The target is a non-specific lipid-transfer protein from Lamiales.

Target sequence: MMFCLVITAPPPHAEAAITCARVLSGLSPCLVYLQRGGPVPPSCCDGVRSLNNDAPTTPDVQAACRCIKSLVPSAGANPTFVNSLAGICHVNIPYKYSPSLDCSK

Starting minibinder sequence: NERRRRELESFLRDIKKAKKQFKKLNKEAEKIFKERLRSPGGDRREIMEELRNFKQRQKTFKDLLEKAIAELEEELEELAEQ

Predicted complex (target, then binder):
Amino acid sequence: MMFCLVITAPPPHAEAAITCARVLSGLSPCLVYLQRGGPVPPSCCDGVRSLNNDAPTTPDVQAACRCIKSLVPSAGANPTFVNSLAGICHVNIPYKYSPSLDCSK
Amino acid sequence: NERRRRELESFLRDIKKAKKQFKKLNKEAEKIFKERLRSPGGDRREIMEELRNFKQRQKTFKDLLEKAIAELEEELEELAEQ
């Protein structure tokens, strides 16, 4: 453990509080939209917003990113609809999904 | 505490609903595969390979949903023991 990391900030790369179960619960109301498009239910946007609020640190965002990267293909989600969701729900999400997305940033 | 328990119960409810929805969506998709297999001129081997890959992805996501349910139920049980 580096001396500087202990003194001034929480440890970098500390284990994230966000889990894949939490990510899935937040995005689960969006499932039909992510597969088929169409109207976005209010519960979907509520879930996205709540998840974003629960991921305040960089490790949280990186953990959520890794979960989404595995969930999108297995759920049959359309990448275009995934990327449209932040704008539709008016939530600032720092990542744009692609199959090659680098979650280390 | 009571707030965390309510959050976990809400997450669990949402995931269980998603599991039921996913099952419905998968039945609809399988129907489309069956219709394609009946159509003349289609490449039957290619359609069957697509169906096998679809089934594997279904299983992967179903397993993720079930794992999430189990983890949330375990966390709720631990919280109740406090």

All structures here are predicted, and every verdict on binding is computed from them rather than measured.

The first variant, Gln21Ser/Phe22Ser/Arg57Tyr/Leu64Trp, is a poorer predicted binder than the starting design, which remains the parent. In the parent, binder Gln21 rests on target Val32, Phe22 on Leu31 and Ala75, Arg57 on Ser74, and Leu64 on Leu71. The variant cannot be placed reliably, so its contacts are unknown, but the small serines plausibly leave nonpolar surface uncovered.

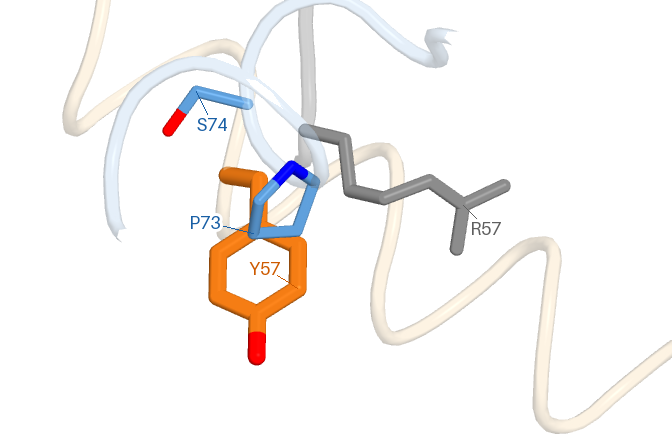
Arg57Tyr near target Pro73 and Ser74, with the old side chain gray, the new one orange and target residues blue. Each close-up shows one of several predicted models, with close polar atoms joined by dashes; the text follows the consensus of the predictions, so the two can differ.

Phe11Tyr/Glu28Asp/Ala68Gly/Glu71Ala is predicted to destabilize the complex. The parent's Phe11 lies against target Arg22 and Ser25, its Glu28 forms a salt bridge with Arg36, and its Ala68 meets Ala21, which Glu71 only grazes. No dependable pose emerges. Aspartate may be too short for the salt bridge, and glycine tends to weaken helices.

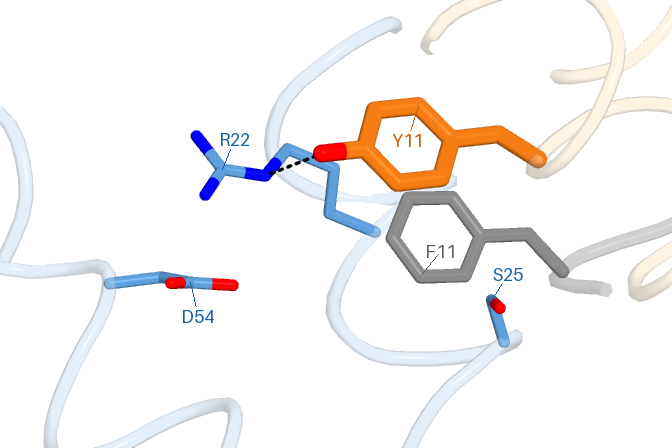
Phe11Tyr beside target Arg22, Ser25 and Asp54.

Asp14Gly/Glu28Met/Phe61Tyr/Leu72Ile gives a much poorer predicted binder, with no trustworthy pose. Methionine cannot keep the salt bridge to target Arg36, and glycine may loosen the helix where binder Asp14 makes a backbone hydrogen bond with target Ser28. Binder Phe61 nestles among target Leu24, Leu71, Ser74 and Ala75, a largely nonpolar setting that may not suit a hydroxyl.

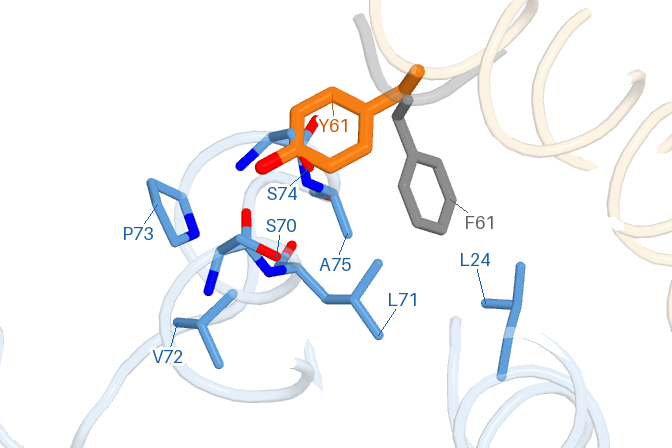
Phe61Tyr overlaid on the parent's pose, near target Leu24, Leu71, Ser74 and Ala75.

With Phe11Asn/Ala18Gly, the complex is predicted to be less stable. The pair removes the ring covering target Arg22 and Ser25 and the methyl group touching Ser28. Lost packing is a reasonable explanation, though the variant's placement is uncertain.

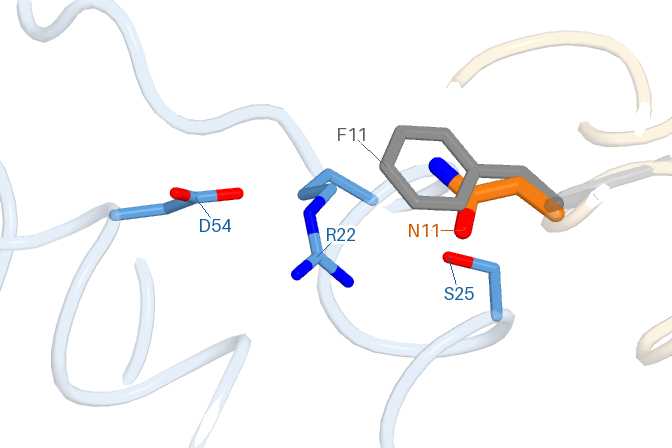
Phe11Asn overlaid on the parent's pose, beside target Arg22, Ser25 and Asp54.

Arg5Ile/Phe11Asn/Asp14Asn/Arg57Asn also yields a poorer predicted binder. Binder Arg5 has no steady partner, whereas Phe11, Asp14 and Arg57 all meet the target. Shortening the side chains at 11 and 57 could cost packing, but without a credible pose no single substitution can be blamed.

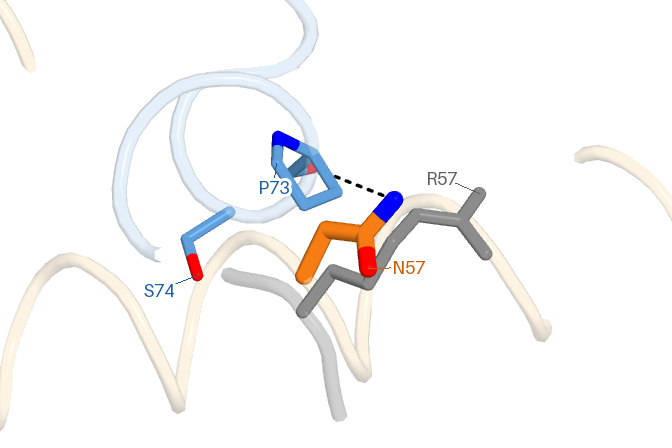
Arg57Asn near target Pro73 and Ser74.

The variant Ile15Ala/Phe22Met/Glu28Asp/Leu65Gln is predicted to destabilize the complex. Binder Ile15 and Leu65 reach target Leu24 from different helices, so shrinking one and making the other polar probably weakens that hydrophobic cluster. The ring against target Leu31 and Ala75 is also gone, and the pose is unresolved.

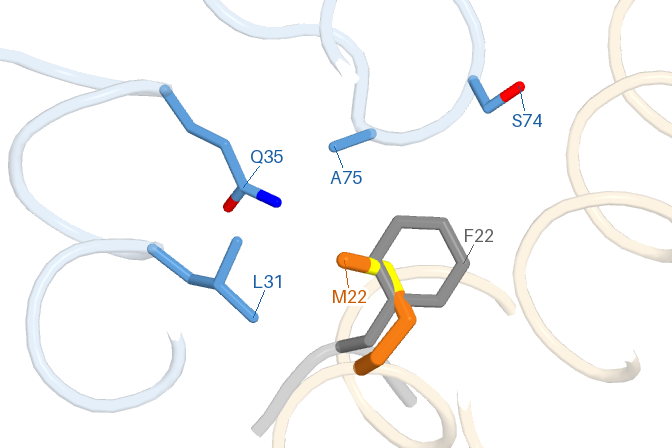
Phe22Met among target Leu31, Gln35, Ser74 and Ala75.

Glu49Arg/Leu64Phe is a poorer predicted binder too. The charge reversal falls at a binder position with no stable target contact, while the ring replaces a leucine touching target Leu71. The variant has no reliable pose, and the old contacts do not explain the result.

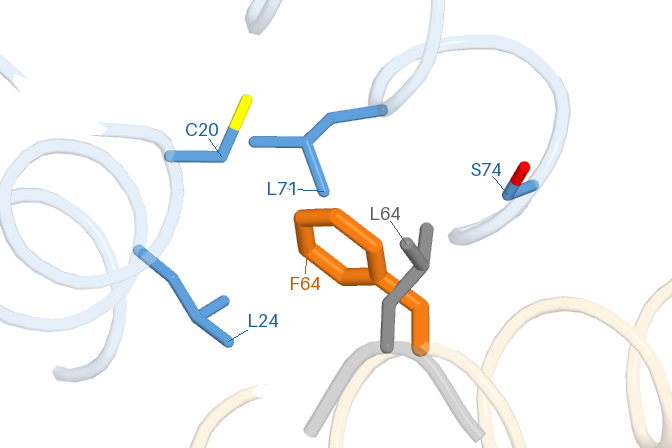
Leu64Phe near target Leu24, Leu71 and Ser74.

Predicted stability falls with Gln21Phe/Phe61Tyr/Leu64Ala/Leu72Ala, and the binder's position is again uncertain. Binder residues 61 and 64 both contact target Leu71 in the parent. Adding a hydroxyl to one while trimming the other may spoil the fit there.

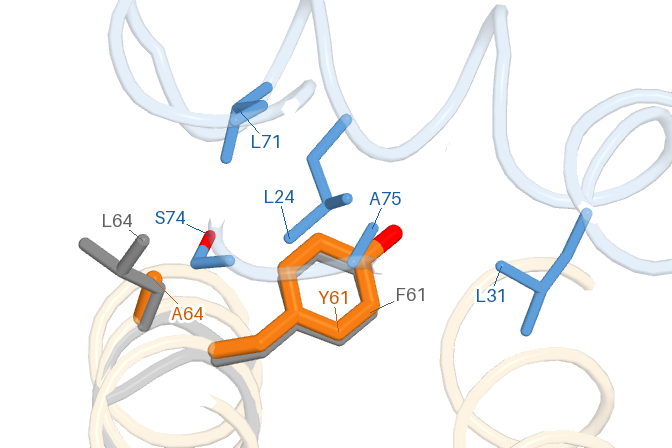
Phe61Tyr and Leu64Ala overlaid on the parent's pose, near target Leu24, Leu71, Ser74 and Ala75.

Thr60Lys/Leu72Phe is predicted to stabilize the complex greatly, and it becomes the parent. Binder Lys60 lies against target Ser74, as threonine did. Where Leu72 only brushed target Ala21, Phe72 settles against both Ala21 and Ser25. A broad ring can cover surface that such small residues leave accessible, which suggests a source for the gain, although neither substitution is tested alone.

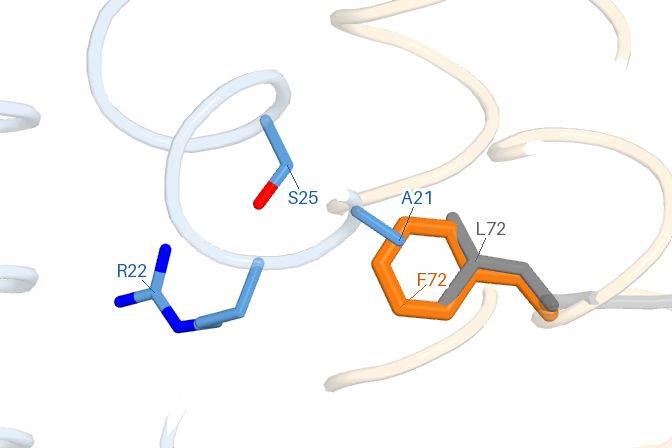
Leu72Phe beside target Ala21, Arg22 and Ser25.

Against this new parent, Glu28Gln/Gln58Glu/Leu65Lys/Phe72Ser is a much poorer predicted binder. It neutralizes the partner of target Arg36, puts a charge where leucine met Leu24, and removes the ring over Ala21 and Ser25. Any of these could matter, and no convincing pose is available to separate them.

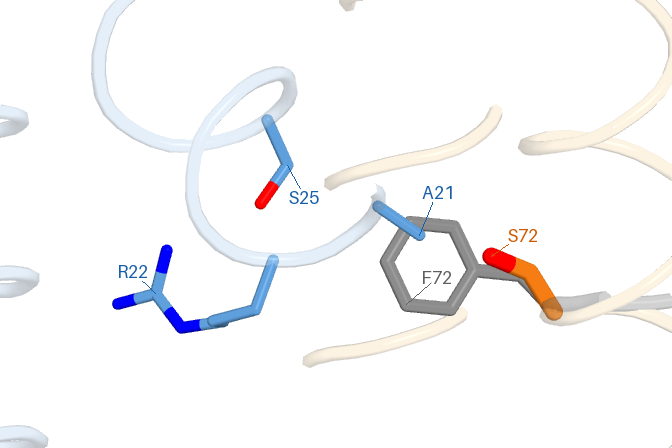
Phe72Ser overlaid on the parent's pose, beside target Ala21, Arg22 and Ser25.

Phe11Tyr/Arg57Lys/Leu64Gln/Ala68Met is predicted to destabilize the complex sharply. Binder Arg57 and Leu64 touch the target only lightly in this parent, while Phe11 covers target Arg22 and Ser25, and Ala68 sits against Ala21. Methionine may crowd that spot, and glutamine may suit the nearby target leucines poorly, but the pose is too uncertain to tell.

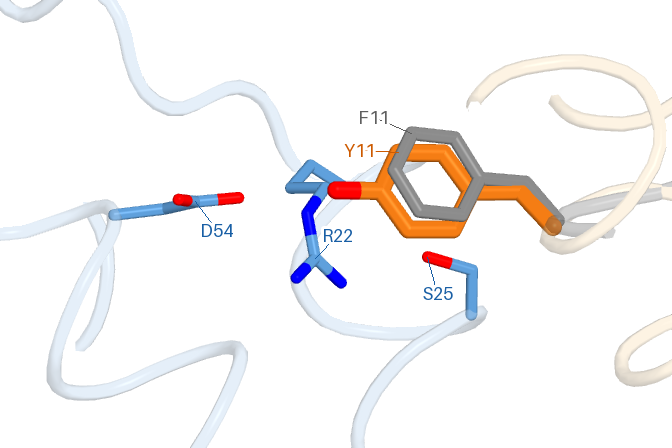
Phe11Tyr overlaid on the parent's pose, beside target Arg22, Ser25 and Asp54.

Asp14Asn/Ala29Arg/Ile32Glu/Leu64Phe is a better predicted binder, and all four substitutions pass into the parent. Binder Asn14 keeps the backbone hydrogen bond with target Ser28 and adds contact with Pro29. Phe64 rests on target Ser70 and Leu71, where leucine only skimmed the surface, and neighboring Phe61 now reaches target Leu31. Binder Arg29 grazes target Gln35, and Glu32 has no steady partner.

Fuller packing may explain the gain. However, Asp14Asn and Leu64Phe each appeared earlier in a poorer predicted binder, so any benefit seems to depend on the accompanying residues.

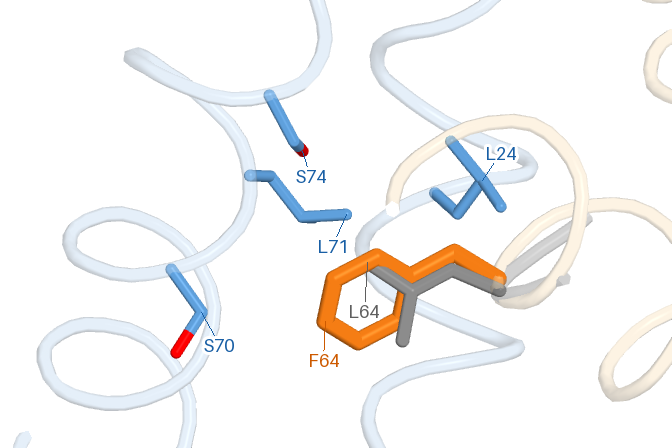
Leu64Phe near target Leu24, Ser70, Leu71 and Ser74.

Phe11Asn/Lys19Met is predicted to destabilize the complex relative to this parent. Binder Asn11 touches and hydrogen-bonds to target Ser25 but loses the ring's contact with Arg22. Binder position 19 has no steady contact before or after, while Phe22 slips away from target Ala75. The new hydrogen bond apparently does not repay the lost packing.

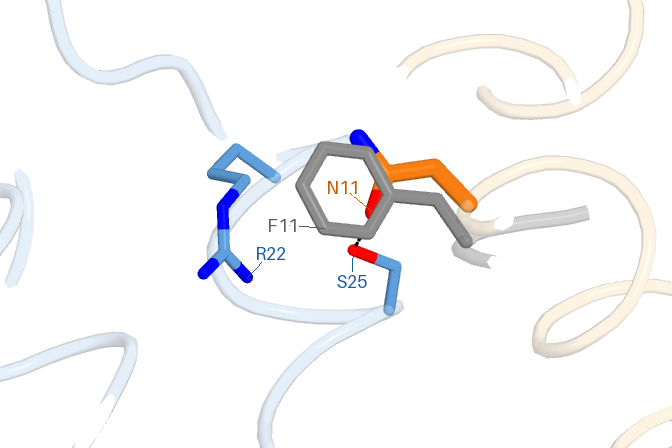
Phe11Asn beside target Arg22 and Ser25.

Phe11Asn/Ala18Gly, now made in the current parent, is again a poorer predicted binder. Binder Asn11 makes the same trade, gaining a hydrogen bond to target Ser25 and giving up Arg22. Gly18 only brushes target Ser28 and Leu31, whereas alanine sat against Ser28. Every variant carrying Asn11 fares worse than its parent, which suggests the ring matters, though the substitution never appears alone.

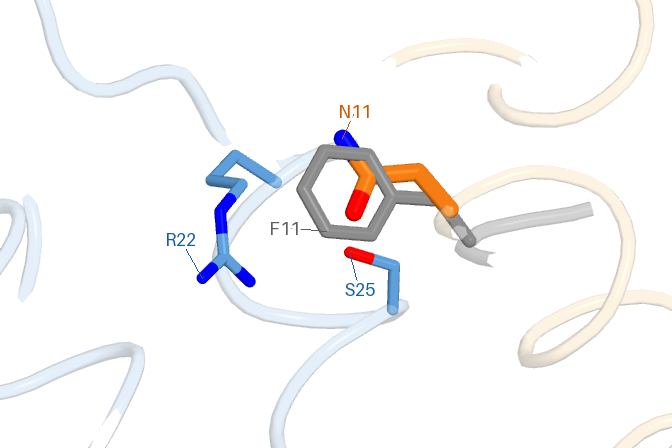
Phe11Asn with target Arg22 and Ser25.

A large predicted destabilization follows from Leu25Asp/Arg57Val/Phe64Ile/Glu71Met. Binder Leu25 spans target Leu31, Val32, Gln35 and Arg36, and a short, charged aspartate is probably a poor match for the nonpolar part of that patch. Valine and isoleucine also have less reach than the side chains they replace at target Ser74 and Leu71. No reliable pose is available to check these ideas.

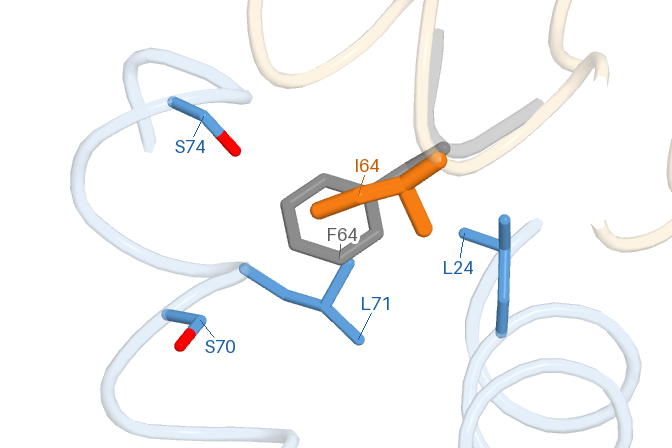
Phe64Ile overlaid on the parent's pose, near target Leu24, Ser70, Leu71 and Ser74.

Glu28Arg/Arg57Ile/Phe61His/Phe64Gln is a far poorer predicted binder and cannot be positioned with confidence. Binder Arg28 would face target Arg36 with a like charge, replacing attraction with repulsion. Histidine and glutamine would bring polar groups to target Leu71, which both phenylalanines cover in the parent.

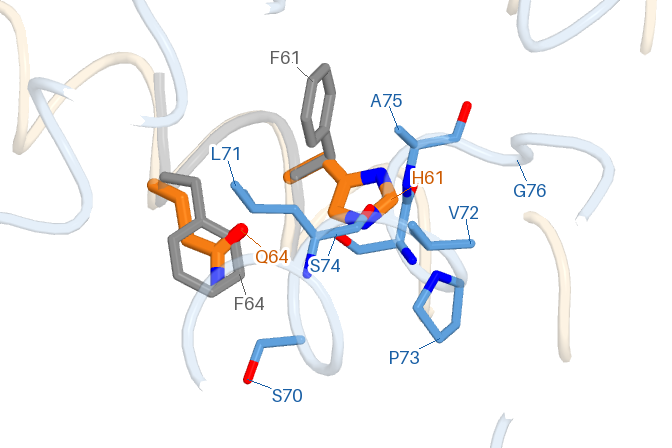
Phe61His and Phe64Gln overlaid on the parent's pose, near target Ser70, Leu71, Ser74 and Ala75.

The best design overall carries Asp14Asn/Ala29Arg/Ile32Glu/Thr60Lys/Leu64Phe/Leu72Phe. It is a much better predicted binder than the starting design, and its interface is modelled with confidence.

Final sequence: NERRRRELESFLRNIKKAKKQFKKLNKEREKEFKERLRSPGGDRREIMEELRNFKQRQKKFKDFLEKAIAEFEEELEELAEQ

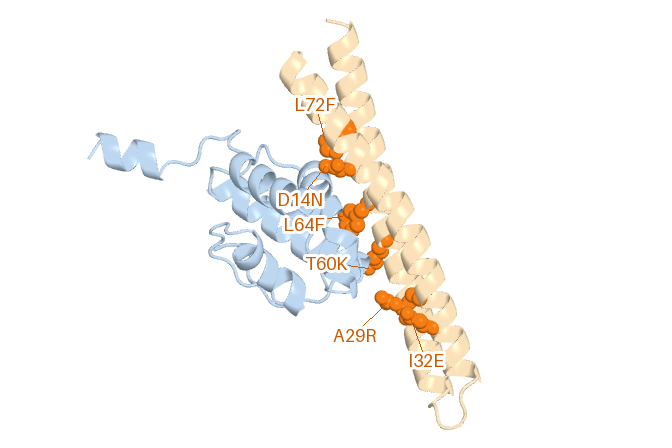
The final complex, with the target pale blue, the binder pale orange and side chains that differ from the start as orange spheres.

For this target, the predictions favor two binder helices that cover its helical surface with mostly hydrophobic side chains. On the first helix, they favor Phe11 over target Arg22 and Ser25, Ile15 at Leu24, a small Ala18 at Ser28, Phe22 at Leu31 and Ala75, and Leu25 across Leu31, Val32, Gln35 and Arg36. Polar anchors come from binder Asn14, with its backbone hydrogen bond to target Ser28, and an acidic Glu28 opposite target Arg36.

On the second helix, they favor Phe61 among target Leu24, Leu31, Leu71, Ser74 and Ala75, with Phe64 at Ser70 and Leu71, Leu65 at Leu24, a compact Ala68 at Ala21, and Phe72 over Ala21 and Ser25. The long side chains of binder Arg57 and Lys60 lie against target Ser74.

The predictions disfavor shrinking the hydrophobic contacts or making them polar, placing glycine in the interface helices, and shortening, neutralizing or reversing the acid at binder position 28. Because every variant combines substitutions, these preferences are inferences from groups of changes.